# Minibinder design against a Leucobacter DUF3892 domain-containing protein

Target sequence: MMSIEITHVRYGSTPKSEQTISQVQWRDTASNASGEMGKHALIVWLESQKGAAFVGDGAARSSVDVVQASPKYVRARGSAAGAATLTELPEF

Starting binder: DIRQIIRKIRRLIQNFQQQAQQAPQQQREQFETIIDFLQMYLNFIQSDGGDNVENYDELIYFLETSNIDSPFARLLIRRLRRYRRQ

A model of the two together, with the target as the first chain:
Amino acid sequence: MMSIEITHVRYGSTPKSEQTISQVQWRDTASNASGEMGKHALIVWLESQKGAAFVGDGAARSSVDVVQASPKYVRARGSAAGAATLTELPEF
Amino acid sequence: DIRQIIRKIRRLIQNFQQQAQQAPQQQREQFETIIDFLQMYLNFIQSDGGDNVENYDELIYFLETSNIDSPFARLLIRRLRRYRRQ
């Protein structure tokens, strides 16, 4: 199964936050595959397909998880100081 | 044959795009989610990552669990189950 890097975010409303991310750009680090997807497809992929996603690299790398809120959203979770977050990514 | 899988995925995407254009907003989001997921697999298959695909069990699982009532989806599932990379 693919492990994808999230490289860019698009916000669907204000304020710009994890809750308002509407789309992401992604790439596969093991191939030249890349693309875009909406947050709902990303959530489906993370919850039901045993997929993995992350942001950042090296010691800053954070996994991307689903937050079980109403509505659901995605969040980067890392334990290191300076751990990468989704809201630090460039917009597209 | 991977080309036939690609054509079937593209046909299914086109079918959902047409349905999304006709759908109410809430139903449209469901179709767009399916389209996005199929497009992700299409991009992967058409990349050099496609050479490493041994089977399509995850895509089959997605199609089966998405409650898709489409003969195109059933044909795609059948084709994906027969696929084996050596």

None of these binders has been made or tested, so all structures and binding effects are predictions.

## Binder helix 2, from its middle to its end

The first mutant is M40R. Binder M40, in helix 2, rests against target M2, W26, M37 and W45. Modelled against the target, the variant shows a large loss in affinity. No reliable complex emerges, probably because a charged arginine is costly to bury among methionines and tryptophans.

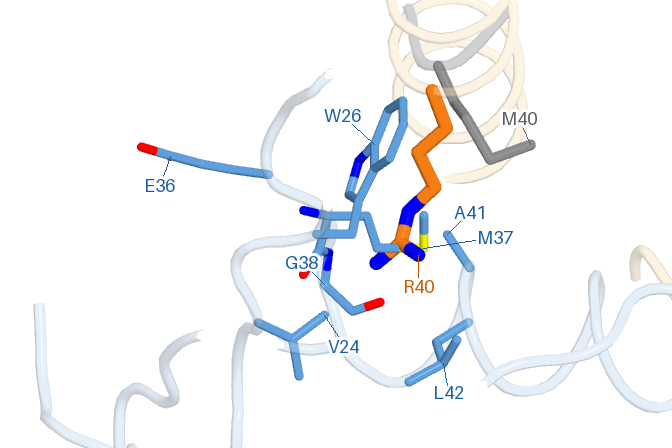
M40R laid onto the earlier design's pose near target W26, M37 and A41, with the old side chain gray, the new one orange and target residues blue. In every panel, a dashed line is a polar contact in that particular model; only those that persist from model to model count as bonds in the text.

D36N/F37Y/M40F changes the same methionine and two neighbors. Binder D36 touches target M37 and A41 and hydrogen-bonds to the G38 backbone, while binder F37 lies against target W45 and Q49. The predicted complex is much looser than with the working design, still the starting sequence. The binder finds no convincing placement. Two enlarged side chains may crowd the interface, but no single swap can be blamed.

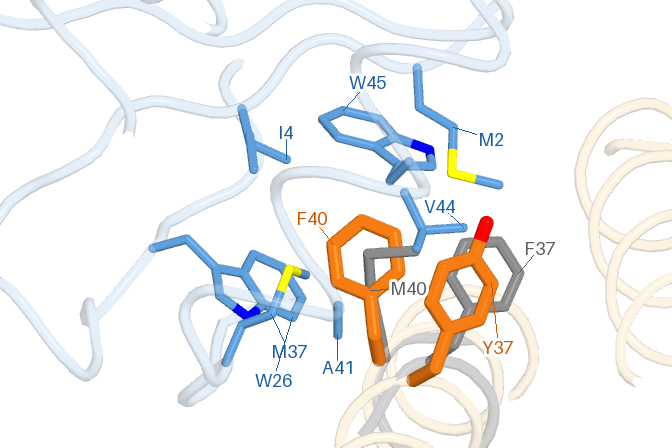
M40F and F37Y among target M2, W26, M37, V44 and W45.

D48N removes a charge at the end of helix 2, where binder D48 touches target loop residues S31 and N32 and hydrogen-bonds to N32. Predicted binding holds steady. The asparagine makes no lasting contact, and binder S47 also lets go of target N32, which suggests that these loop contacts are worth little.

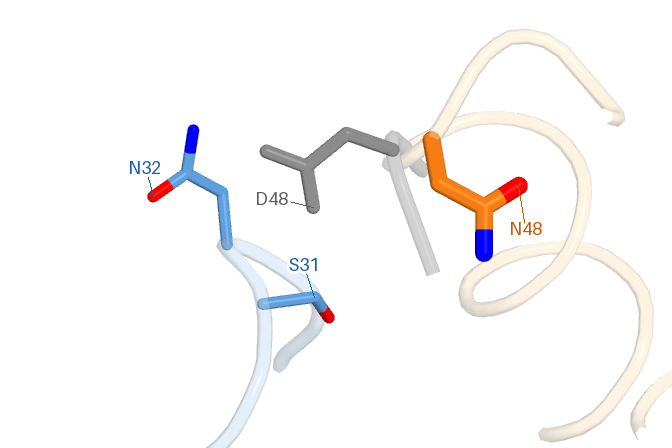
D48N beside target S31 and N32.

F37W/D48F/Y61W installs larger aromatics at binder F37 (against target W45 and Q49), D48 (on the target loop) and, in helix 3, Y61 (against target S48). In computed binding, this is a large step backward. The model cannot settle on a complex. Excess bulk is a plausible cause, though its source is unresolved.

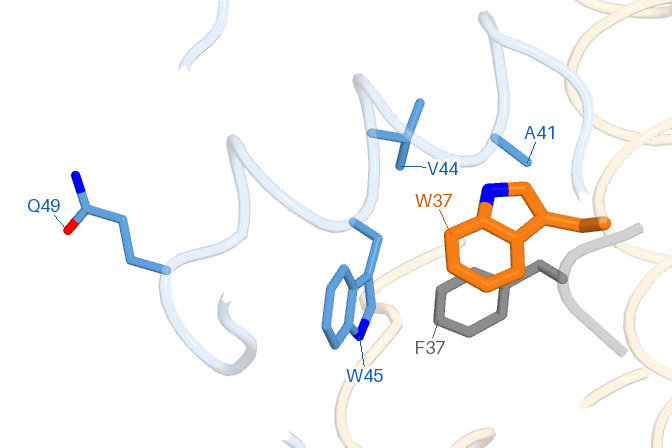
F37W near target A41, V44, W45 and Q49.

D48H replaces only the aspartate that meets target S31 and N32. This variant is expected to bind more weakly than the working design. The histidine touches just target S31, and binder S47 again loses target N32. Asparagine sheds these contacts without penalty, so the contacts do not explain the drop; the larger ring may sit awkwardly by the loop.

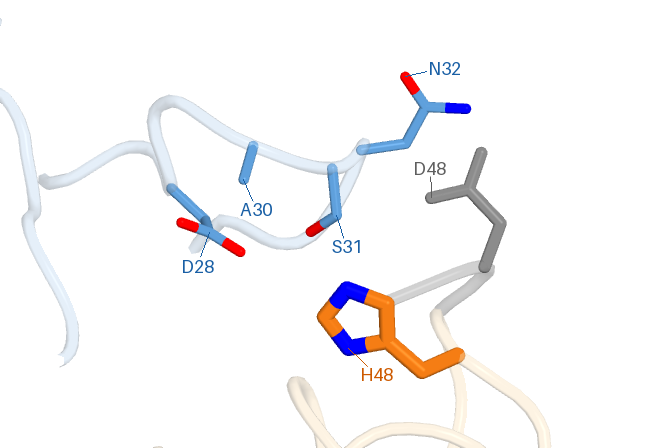
D48H beside target D28, S31 and N32.

## The target helix around A41

F37L trades the ring lying on target W45 and Q49 for a smaller, branched side chain. The prediction is a large gain in affinity, and F37L becomes the working design. The leucine nestles against target A41, V44 and W45. Binder T33 now reaches target V44, binder F44 reaches target I4, and binder Y61 reaches target Q49, while binder D48 gives up its hydrogen bonds to the loop. Leucine probably fits this helical surface better than a rigid ring, letting the whole binder reseat.

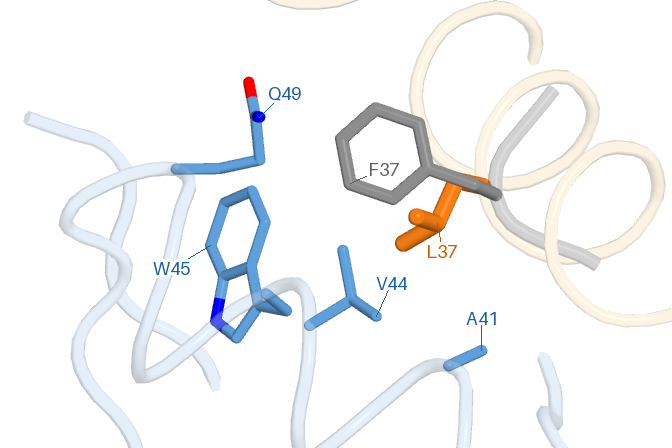
F37L against target A41, V44, W45 and Q49.

T33D alters a binder threonine, one turn earlier, that touches target A41 and V44. The modelled complex is about as tight as with the working design. The aspartate contacts target H40 and A41 and hydrogen-bonds to the A41 backbone. An acid suits the start of a helix, where backbone NH groups are free, but the new bond may only offset the lost contact with target V44.

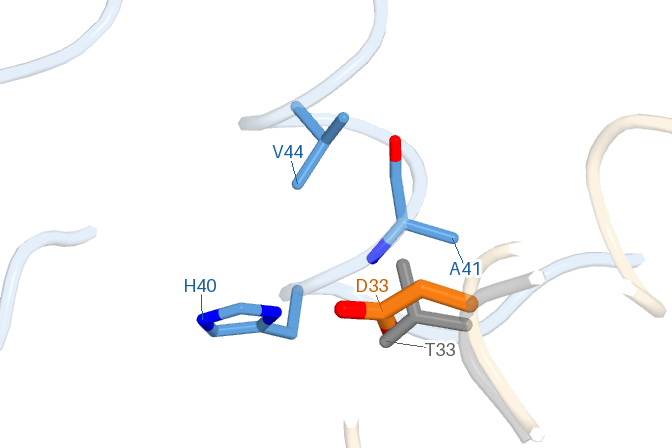
T33D near target H40, A41 and V44.

D36I replaces the binder aspartate that touches target M37 and A41 and bonds to the G38 backbone. Predicted binding is far lower. Isoleucine keeps both packing partners but cannot form the hydrogen bond, and binder N43 slips off target W26. The site appears to need a polar partner for the target backbone more than extra hydrophobic surface.

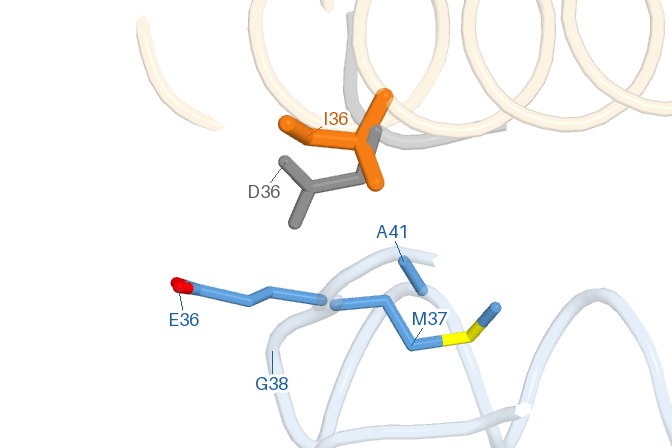
D36I beside target M37, G38 and A41.

## The patch around target M2 and W26

Y41A/E54K/F62M involves both contacting helices. Binder Y41 leans on target M2, E54 grazes target M1, and F62 rests on target Q49 with a backbone hydrogen bond. The computed binding marks a major setback. Neither the alanine nor the lysine holds a contact, the methionine moves to target W45, and binder Y61 shifts from target Q49 to K50. Losing the grip on Q49 may matter, as may placing a lysine near the target's positive amino terminus, but these effects cannot be separated.

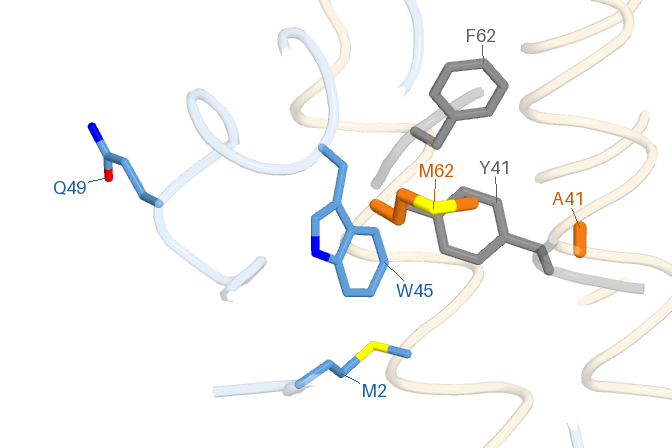
F62M and Y41A near target M2, W45 and Q49.

F44M changes a binder ring that spans target M2, I4, W26, D28 and A33. The variant should bind on par with the working design, according to the prediction. Methionine keeps target M2, W26 and D28, and binder S47 gains hydrogen bonds to the backbone of target N32 and A33. A flexible hydrophobic side chain seems able to stand in for the ring.

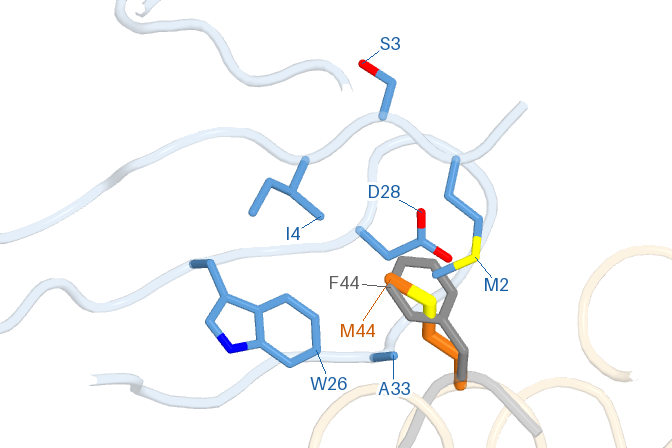
F44M among target M2, I4, W26, D28 and A33.

E29Q/L37M/F44Y alters that ring along with binder E29, which hydrogen-bonds to target H40, and binder L37, which sits on target A41, V44 and W45. The modelled result is a loss in affinity. Glutamine preserves the H40 bond, methionine misses target V44, and tyrosine bonds to target D28 but loses I4. Hydrogen bonds from binder S47 to target S31 and from binder T65 to target Q49 also disappear. The new bond may not repay the poorer packing.

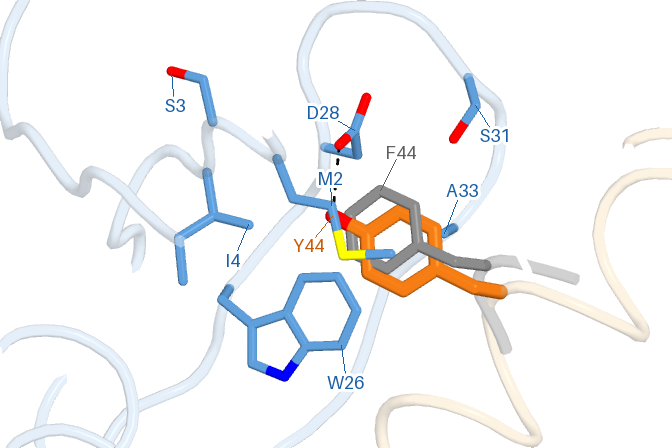
F44Y near target M2, W26, D28 and A33.

Y41F removes the hydroxyl from the binder tyrosine leaning on target M2. The predicted complex is essentially as tight as before. Phenylalanine keeps M2 and also touches target W45, so the hydroxyl appears dispensable and the added contact minor.

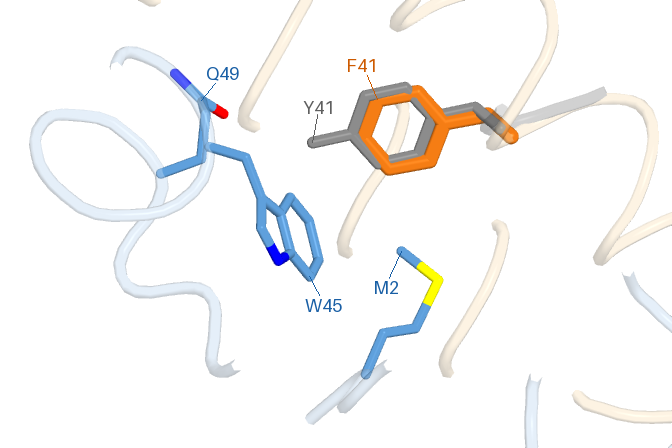
Y41F beside target M2, W45 and Q49.

In M40F/E54W/Y61T, the binder's outgoing methionine sits on target W26, M37 and W45, its glutamate brushes target M1, and its tyrosine rests on target Q49. Computed binding is lower. The phenylalanine adds target M2 and I4, and the tryptophan reaches M2. However, the threonine makes no stable contact, and binder F62 and T65 both release target Q49. Helix 3 may lose more than the rings gain, or the phenylalanine may wedge the partners apart.

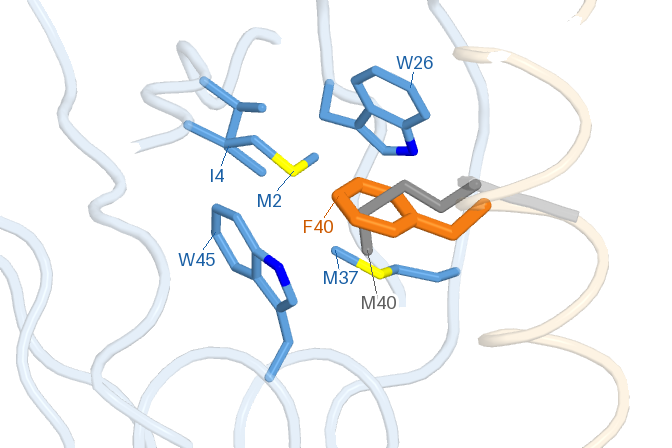
M40F among target M2, I4, W26, M37 and W45.

## Along binder helices 2 and 3

D36Y/M40Y/S47G changes binder D36, partner of the target G38 backbone, and M40, seated on target W26, M37 and W45. It also removes binder S47, which bonds to target S31 and touches A33. For predicted binding, this is a long step backward. No dependable arrangement of the complex is found. The tyrosines may be too large for these sites, and glycine tends to weaken a helix, so any of the three could contribute.

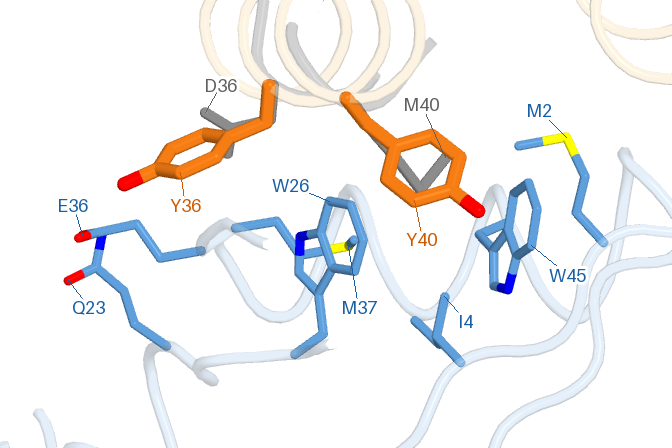
M40Y and D36Y laid onto the earlier design's pose near target M2, W26, M37 and W45.

Y41V/E58W/Y61D replaces binder Y41 and E58, both on target M2, and binder Y61, on target Q49. The variant is expected to bind about as well as the working design. Valine and aspartate make no persistent contacts, while tryptophan spreads across target M2, W45 and S48 and hydrogen-bonds to S48. The large ring may compensate for the two tyrosines, or they may contribute little to begin with.

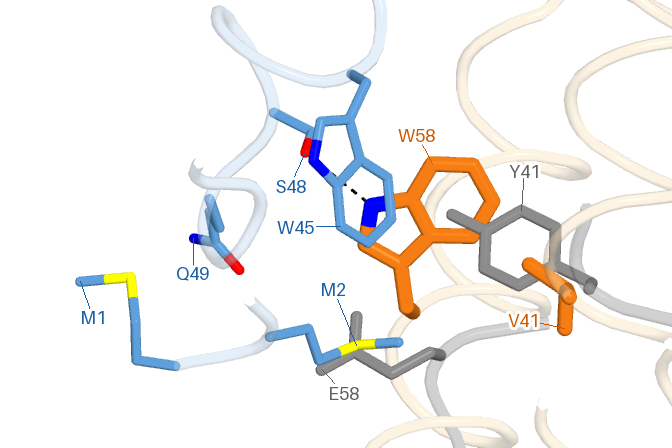
E58W and Y41V near target M2, W45, S48 and Q49.

T33D/F44I/E58N revisits binder T33 (on target A41 and V44), F44 (on target M2, I4, W26, D28 and A33) and E58 (on target M2). Modelling gives a gain in affinity, and all three swaps join F37L in the working design. The aspartate again bonds to the target A41 backbone, the isoleucine keeps all the ring's partners except I4, and the asparagine stays on M2. Binder L37 gains target M37, and binder M40 regains target M2, suggesting a snugger core. T33D alone made no difference, so the benefit probably involves the other swaps, individually or in combination.

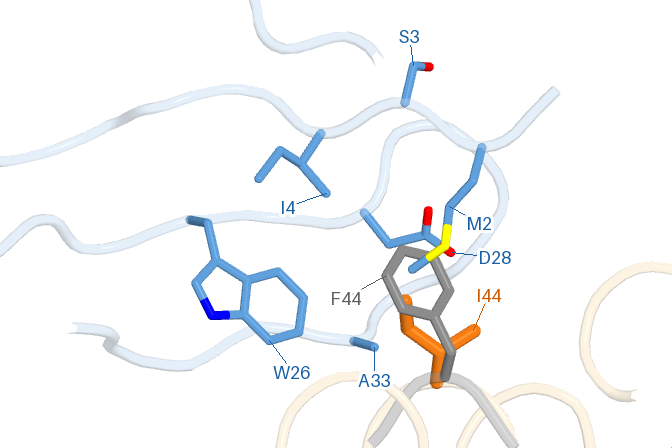
F44I among target M2, I4, W26, D28 and A33.

N43A trims a binder asparagine that hydrogen-bonds to the backbone of target S34. The modelled complex is no different in tightness from the working design, which is kept. Alanine only skims target W26, A33 and S34, and binder L37 loses target V44. The bond probably adds little, since water can satisfy the same groups at the interface edge.

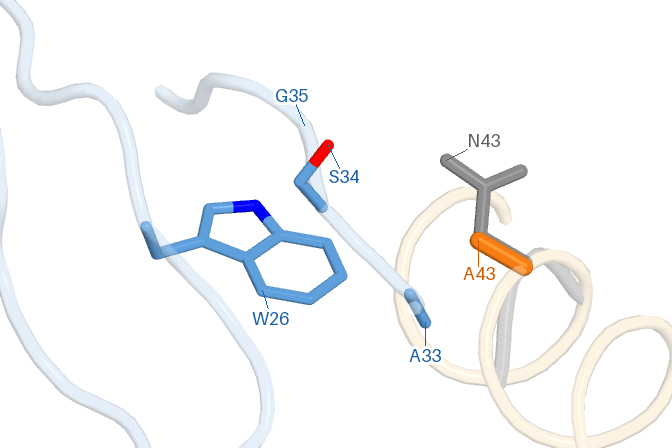
N43A beside target W26, A33 and S34.

## The whole interface

The best design carries T33D/F37L/F44I/E58N. It is predicted to bind far better than the starting binder, with a confidently modelled interface.

Final binder: DIRQIIRKIRRLIQNFQQQAQQAPQQQREQFEDIIDLLQMYLNIIQSDGGDNVENYDNLIYFLETSNIDSPFARLLIRRLRRYRRQ

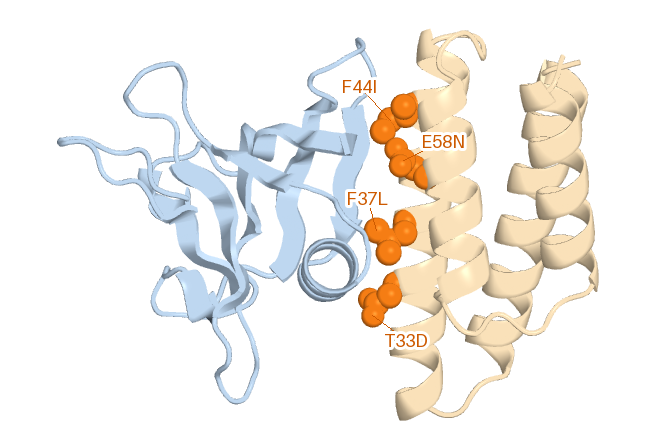
The final complex, with the target pale blue, the binder pale orange and the side chains that differ from the start as orange spheres.

The predictions favor a core of medium-sized hydrophobic side chains on binder helix 2. Leucine at binder position 37, against target M37, A41, V44 and W45, is the clearest preference. Methionine suits binder position 40, among target M2, W26, M37 and W45. Binder position 44 accepts phenylalanine or methionine, and isoleucine in the best combination.

Around this core, the models favor aspartate at binder position 36, bonded to the target G38 backbone. Aspartate at binder position 33 is compatible with the start of the target helix. On helix 3, binder F62 and T65 hold target Q49 and seem worth keeping, though neither was changed alone. Binder positions 41, 43 and 48 tolerate phenylalanine, alanine and asparagine, respectively.

The predictions argue against arginine at binder position 40, isoleucine at 36 and histidine at 48. Every mutant that introduces an aromatic at binder position 37 or 40 also fares worse, although always alongside other swaps. On this target, a close fit appears to count for more than added bulk or extra hydrogen bonds at the rim.